# Mutations in a minibinder against a Pseudomonas DUF7693 protein

The target is a DUF7693 domain-containing protein from Pseudomonas.

Target sequence: MPNTNALTASEVYEVLRDAAVASRSMRRITEESWNGIYCGLMTVDVEGWLITFFEDCGDLDYCDNCLSPDGRKYEFCSNDAFDPVGLLSPDEHRQLEELLRQI

Starting binder sequence: GVEVLAFEKLPDGYYLELLVTIIDEGNIRTLHITFKVYVKKDKDGNIDLLAKVIDLEFNIPSEVSINRRKAFKRQAFREATSKAIKLVKEAQ

Backbone model:
Amino acid sequence: MPNTNALTASEVYEVLRDAAVASRSMRRITEESWNGIYCGLMTVDVEGWLITFFEDCGDLDYCDNCLSPDGRKYEFCSNDAFDPVGLLSPDEHRQLEELLRQI
Amino acid sequence: GVEVLAFEKLPDGYYLELLVTIIDEGNIRTLHITFKVYVKKDKDGNIDLLAKVIDLEFNIPSEVSINRRKAFKRQAFREATSKAIKLVKEAQ
Repeated sequence: MPNTNALTASEVYEVLRDAAVASRSMRRITEESWNGIYCGLMTVDVEGWLITFFEDCGDLDYCDNCLSPDGRKYEFCSNDAFDPVGLLSPDEHRQLEELLRQI
Repeated sequence: GVEVLAFEKLPDGYYLELLVTIIDEGNIRTLHITFKVYVKKDKDGNIDLLAKVIDLEFNIPSEVSINRRKAFKRQAFREATSKAIKLVKEAQ
């Protein structure tokens, strides 16, 4: 049976941070590039973590959802103080945004 | 609610322009979004839809907090996408 315990925003943030500093590799899953989407959802694979971002007119805005390799799921919740993207430092955010544009 | 501003049949799908309006604590928040929805059939003959955003504009008062802006964007985008898919399915 898949692991049904929920992922926390902090757990997803750590994966995003590691991708931002090139400690983990990232590849695009969705057909269109970040620039091609411009506004909408983009899904990436970070070493088995499937992470979906909302792109607002080119800007990395929030993490919509994430599925971990062991089957745990994160979904954006309005009750959270911050989503995983909101937890990134300004430098980490900038680096991740640039990586999303390159892949 | 979701208002349909345009709904046109194209050779390979549909063009839709939608306006999502949400009023929260007296503040009006909107998403104006344009989709092209491509219609394909899979190997089994089932309808497969791909909604591509052509244009999108949020209008959210500047005093709305970062998390509430994100919550609105997510809600509005999901409502618009769901409406677009439903309209295309009903038109097929």

All structures and outcomes here come from computation, and none from experiment.

## Binder strand 4

The first design carries V53Y, in strand 4 of the binder. Think of it as a predicted downgrade to binding from the start. The valine rests against target C39, whereas the tyrosine variant cannot be placed reliably on the target. A large ring may not fit where a compact side chain does, and V53 stays.

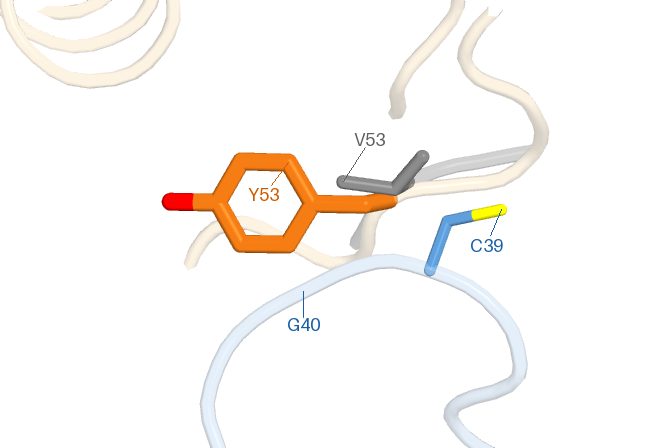
V53Y near target C39 and G40, with the old side chain in gray, the new one in orange and target residues in blue. In every panel, a dashed line is a polar contact in that particular model; the text follows the consensus of the predictions, so the two can differ.

If the binder instead takes L56P, on the same strand, it is expected to bind far less strongly. L56 also touches target C39, and with proline no dependable complex emerges. Proline lacks a backbone NH and restricts the backbone's shape, so it probably distorts the strand. The mutation is dropped.

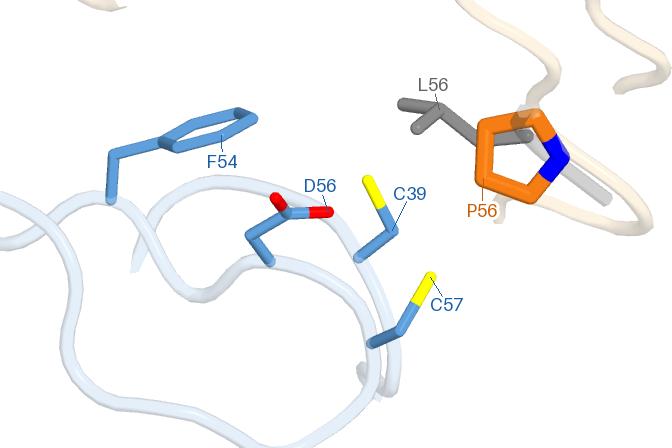
L56P with target C39, F54, D56 and C57.

Applied to the starting design, K52I is predicted to disfavor binding. From strand 4, the lysine forms a salt bridge with target E32 and a hydrogen bond to the backbone of target G36. The variant's pose is uncertain, but an isoleucine side chain can make neither interaction, a likely reason for the decline. K52 is retained.

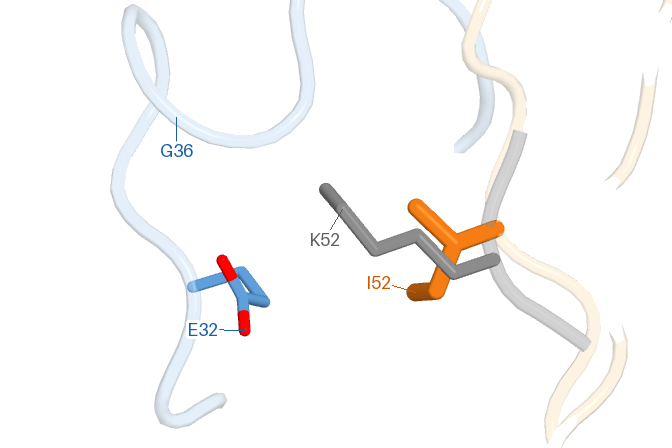
K52I beside target E32 and G36.

Modelling F58Y, also in strand 4, suggests better binding to the target. The phenylalanine lies against target F54 and D56. Tyrosine gives up the F54 contact but stays against D56 and adds a hydrogen bond to it, so the new hydroxyl plausibly explains the gain. Elsewhere, binder V53, L56 and F77 pick up contacts with target Y38, C57 and C39, respectively, while binder A71 loses its packing against target S78. This becomes the best design so far.

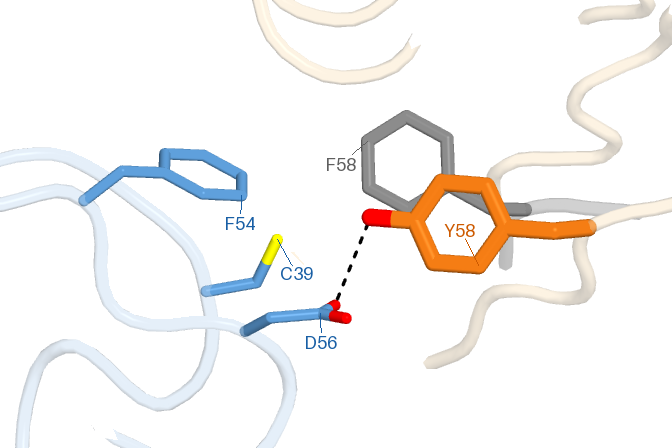
F58Y with target C39, F54 and D56.

## Binder helix 1

After A71L is added in helix 1, the binder is predicted to hold the target more tightly than with F58Y alone. Alanine only grazes target F76 and S78, while leucine settles against F76, C77 and S78, apparently filling space along this target loop. Binder N67 also gains contact with target F76, and binder R74 gains a hydrogen bond to that residue's backbone. A71L is carried forward with F58Y.

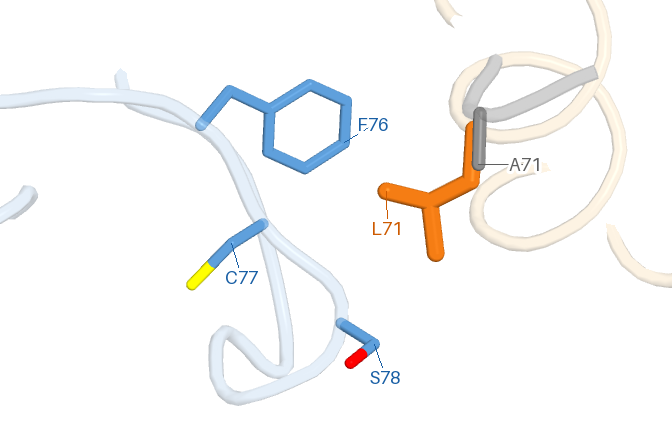
A71L beside target F76, C77 and S78.

For binding to the target, K70F is computed to be very harmful. This helix lysine lies against target D61, Y62 and F76, donates a hydrogen bond to the D61 backbone and forms a salt bridge with target D83. Phenylalanine preserves the packing but loses both polar interactions, which suggests that the charged tip matters most. K70 stays.

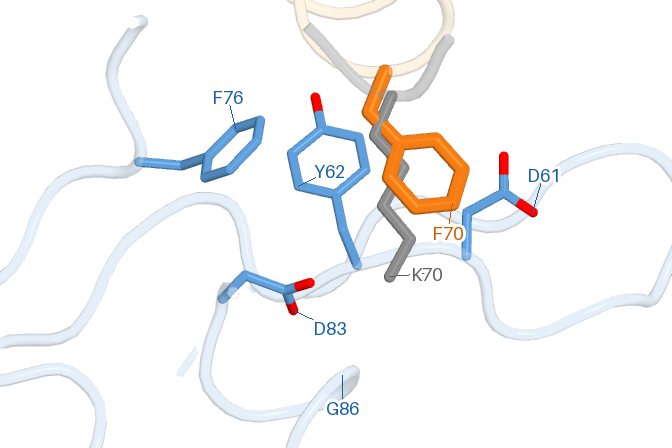
K70F among target D61, Y62, F76, D83 and G86.

## Along strand 4 and helix 1

Think of D55H as a neutral mutation for predicted binding. Neither aspartate nor histidine makes a lasting target contact from this strand 4 position, which may be why removing the negative charge matters so little. The best design so far keeps D55.

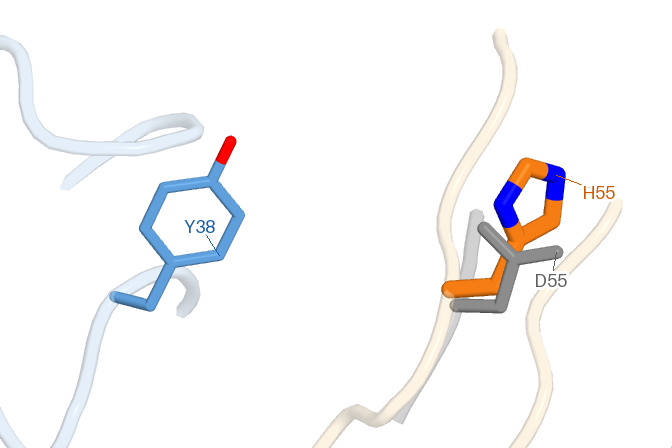
D55H with target Y38.

If the binder is mutated by R78D, it is expected to bind less strongly than the best design so far. The helix 1 arginine forms a salt bridge with target D64. Aspartate finds no stable partner, and binder R74 also stops packing against D64. The likely cost is trading an attraction for a like charge near an acidic patch, and R78 is kept.

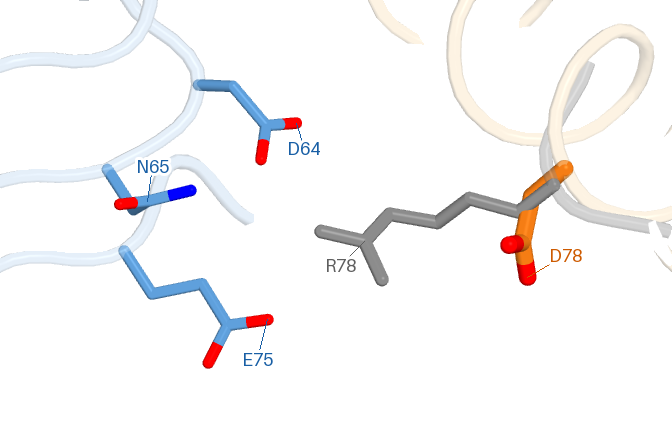
R78D near target D64, N65 and E75.

Applied to the best design so far, L56V favors binding in the prediction. Leucine and valine both sit against target C39, so the contacts do not explain the gain. One possibility is that β-branched valine supports the strand conformation that proline would disrupt. L56V joins F58Y and A71L in the best design so far.

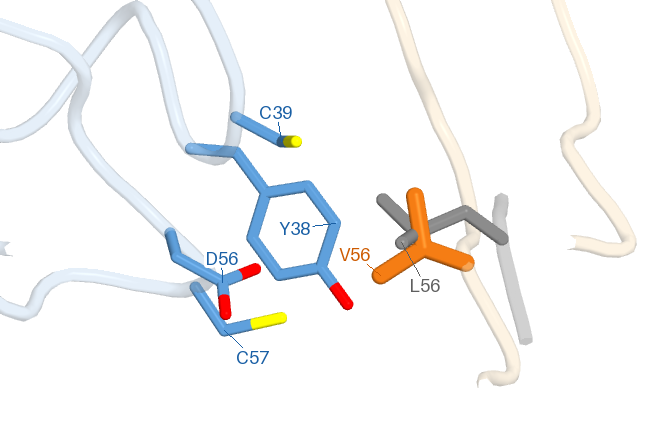
L56V with target Y38, C39, D56 and C57.

Modelling L71K suggests much poorer binding. Where leucine covers target F76, C77 and S78, lysine only brushes F76, and neighboring binder K70 loses its hydrogen bond to the backbone of target D61. Taken with the alanine result, this points to a need for hydrophobic bulk, which a long, charged side chain does not meet. L71 remains.

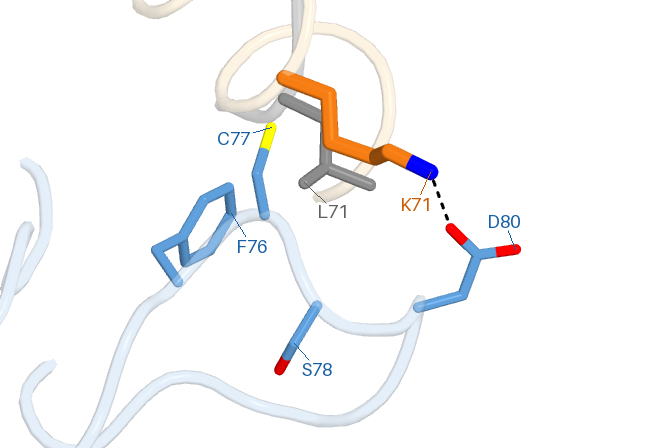
L71K beside target F76, C77, S78 and D80.

After R74I, the binder is predicted to hold the target far more loosely than the best design so far does. From helix 1, R74 forms salt bridges with target D64 and E75, lies against Y62 and F76, and hydrogen-bonds to the F76 backbone. Isoleucine instead touches target L41, F54 and D64, and binder K73 loses its salt bridge to target D61. The new packing seems a poor substitute for the polar network, and the mutation is set aside.

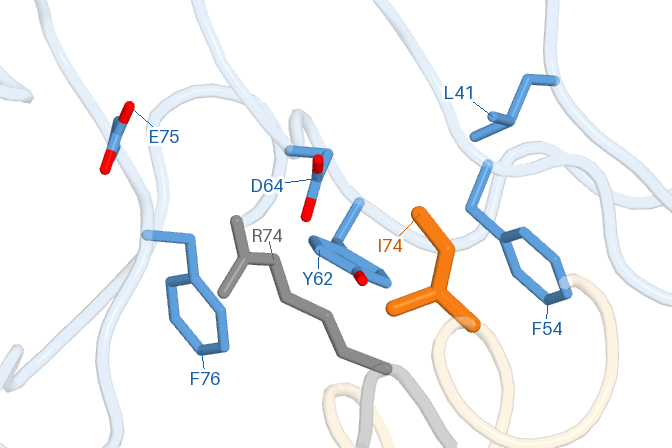
R74I among target L41, F54, Y62, D64, E75 and F76.

For predicted binding, K73L is strongly detrimental. This helix 1 lysine rests on target F54 and D56 and pairs its charge with D56 and D61. The leucine variant has no trustworthy placement, so its contacts cannot be read, but losing the positive charge near these aspartates is a plausible cause. K73 is retained.

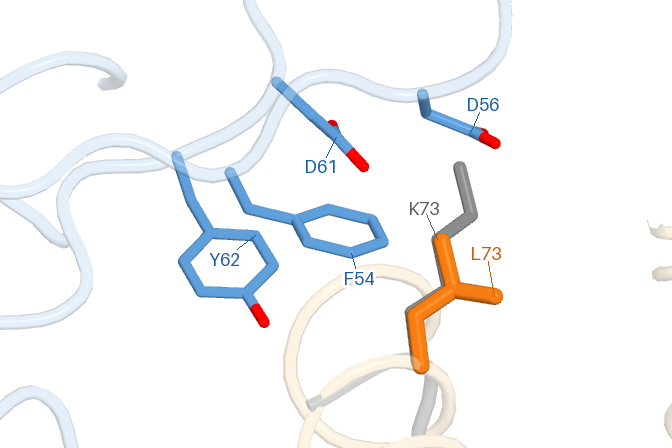
K73L laid onto the earlier design's pose, with target F54, D56, D61 and Y62.

## The binder loop and its flanking helix and strand

Think of E63N as making about no difference to computed binding. The position lies in the binder loop between strand 4 and helix 1, and neither glutamate nor asparagine engages the target consistently. There is seemingly nothing to gain or lose from this swap, and E63 stays.

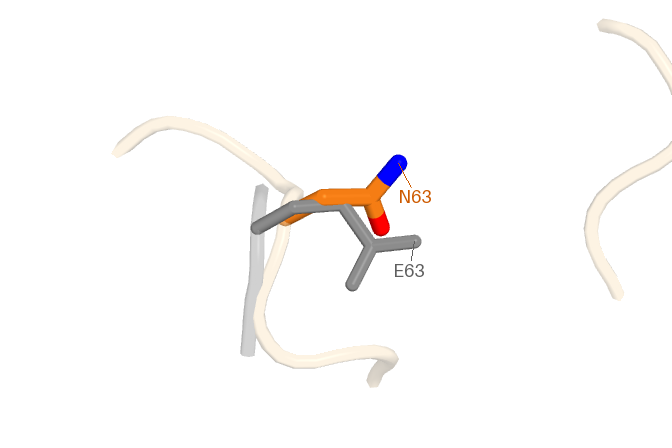
E63N, with no target residue close enough to be drawn.

If the binder takes R74F in helix 1, it is expected to bind much less strongly. The ring contacts target Y62, D64 and F76 but lacks arginine's salt bridges and backbone hydrogen bond. Binder K52 also loses its hydrogen bond to target G36, and binder V53 and L71 lose contact with target Y38 and C77, respectively. With both aliphatic and aromatic replacements faring badly, the site appears to need arginine's charge and hydrogen bonding. R74 is kept.

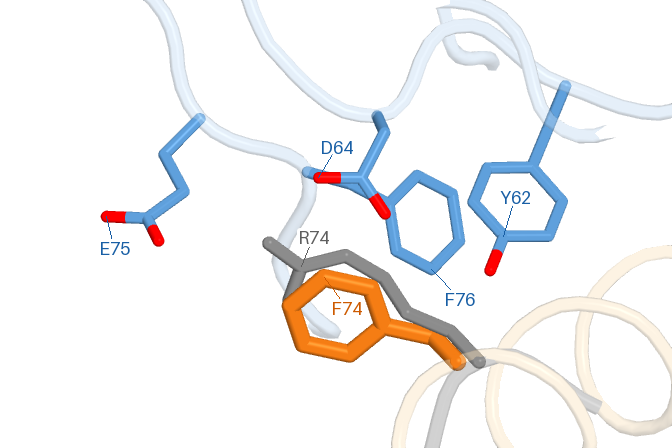
R74F with target Y62, D64, E75 and F76.

Applied to the best design so far, Y58V is predicted to disfavor binding heavily. Tyrosine both touches and hydrogen-bonds to target D56, while the valine variant yields no convincing bound arrangement. Valine generally suits a strand, but here it probably lacks the reach of an aromatic ring as well as the hydroxyl. Y58 remains.

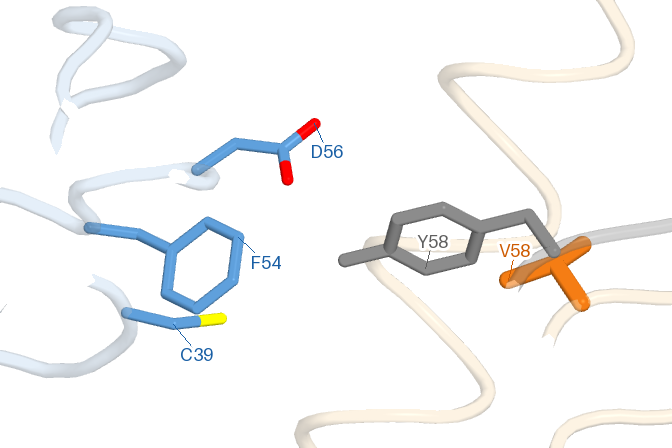
Y58V near target C39, F54 and D56.

Modelling K73Y suggests far poorer binding to the target. Tyrosine cannot reproduce the helix lysine's salt bridges to target D56 and D61, and how this variant would sit is unresolved. As with leucine, the missing charge is the likely problem, and a hydroxyl does not seem to compensate. The mutation is dropped.

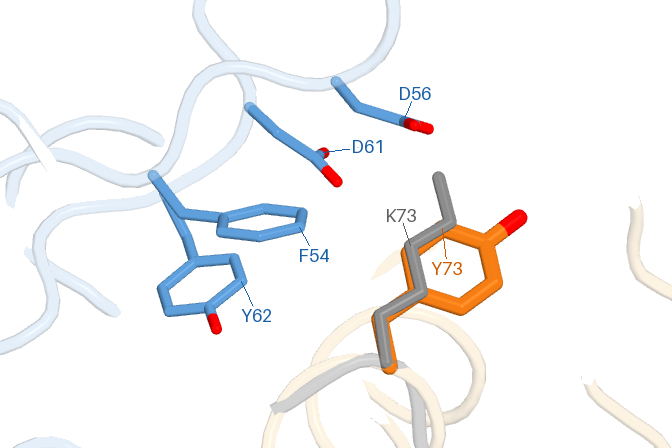
K73Y laid onto the earlier design's pose, with target F54, D56, D61 and Y62.

After I54V, the binder is predicted to hold the target about as tightly as the best design so far does. Both side chains only skim target Y38 from strand 4, so trimming a methyl group presumably changes little. I54 is kept.

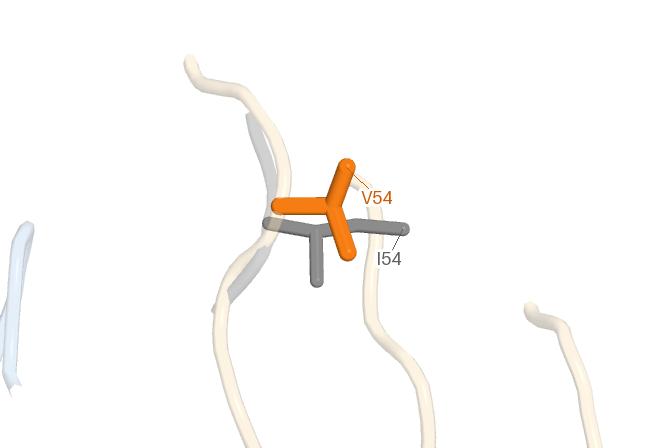
I54V, with no target residue near enough to show.

## The whole interface

The best design overall combines L56V, F58Y and A71L. It is predicted to bind far better than the start, and its interface is modelled with confidence.

Final binder sequence: GVEVLAFEKLPDGYYLELLVTIIDEGNIRTLHITFKVYVKKDKDGNIDLLAKVIDVEYNIPSEVSINRRKLFKRQAFREATSKAIKLVKEAQ

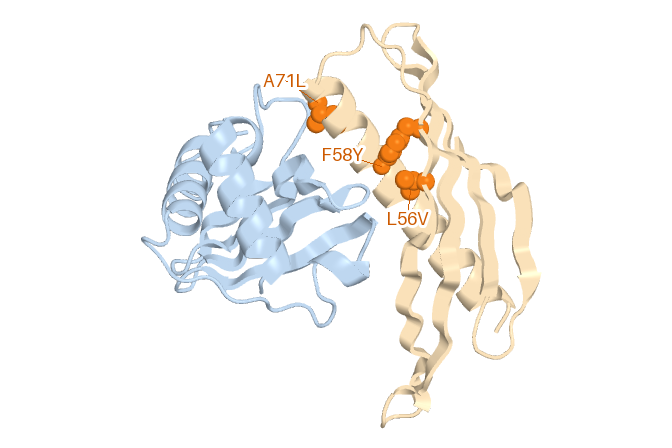
The final complex, with the target in pale blue, the binder in pale orange and the side chains changed by L56V, F58Y and A71L as orange spheres.

On binder helix 1, the predictions favor positive charges facing the target's acidic residues: K70 with D83, K73 with D56 and D61, R74 with D64 and E75, and R78 with D64. Among them, position 71 does best with hydrophobic leucine against the target's F76–S78 loop. Binder N67 contacts target F76 and D80, and binder F77 contacts target G40 and F54, though neither position is varied here.

On strand 4, the predictions favor lysine at 52 for target E32 and G36, compact valines at 53 and 56 around target C39, and tyrosine at 58 to hydrogen-bond with target D56. Binder positions 54, 55 and 63 tolerate the mutations tried. The changes to avoid, by these predictions, are proline at 56, a bulky ring at 53, a short side chain at 58, lysine at 71, and hydrophobic, aromatic or acidic replacements for the binder's salt-bridging lysines and arginines.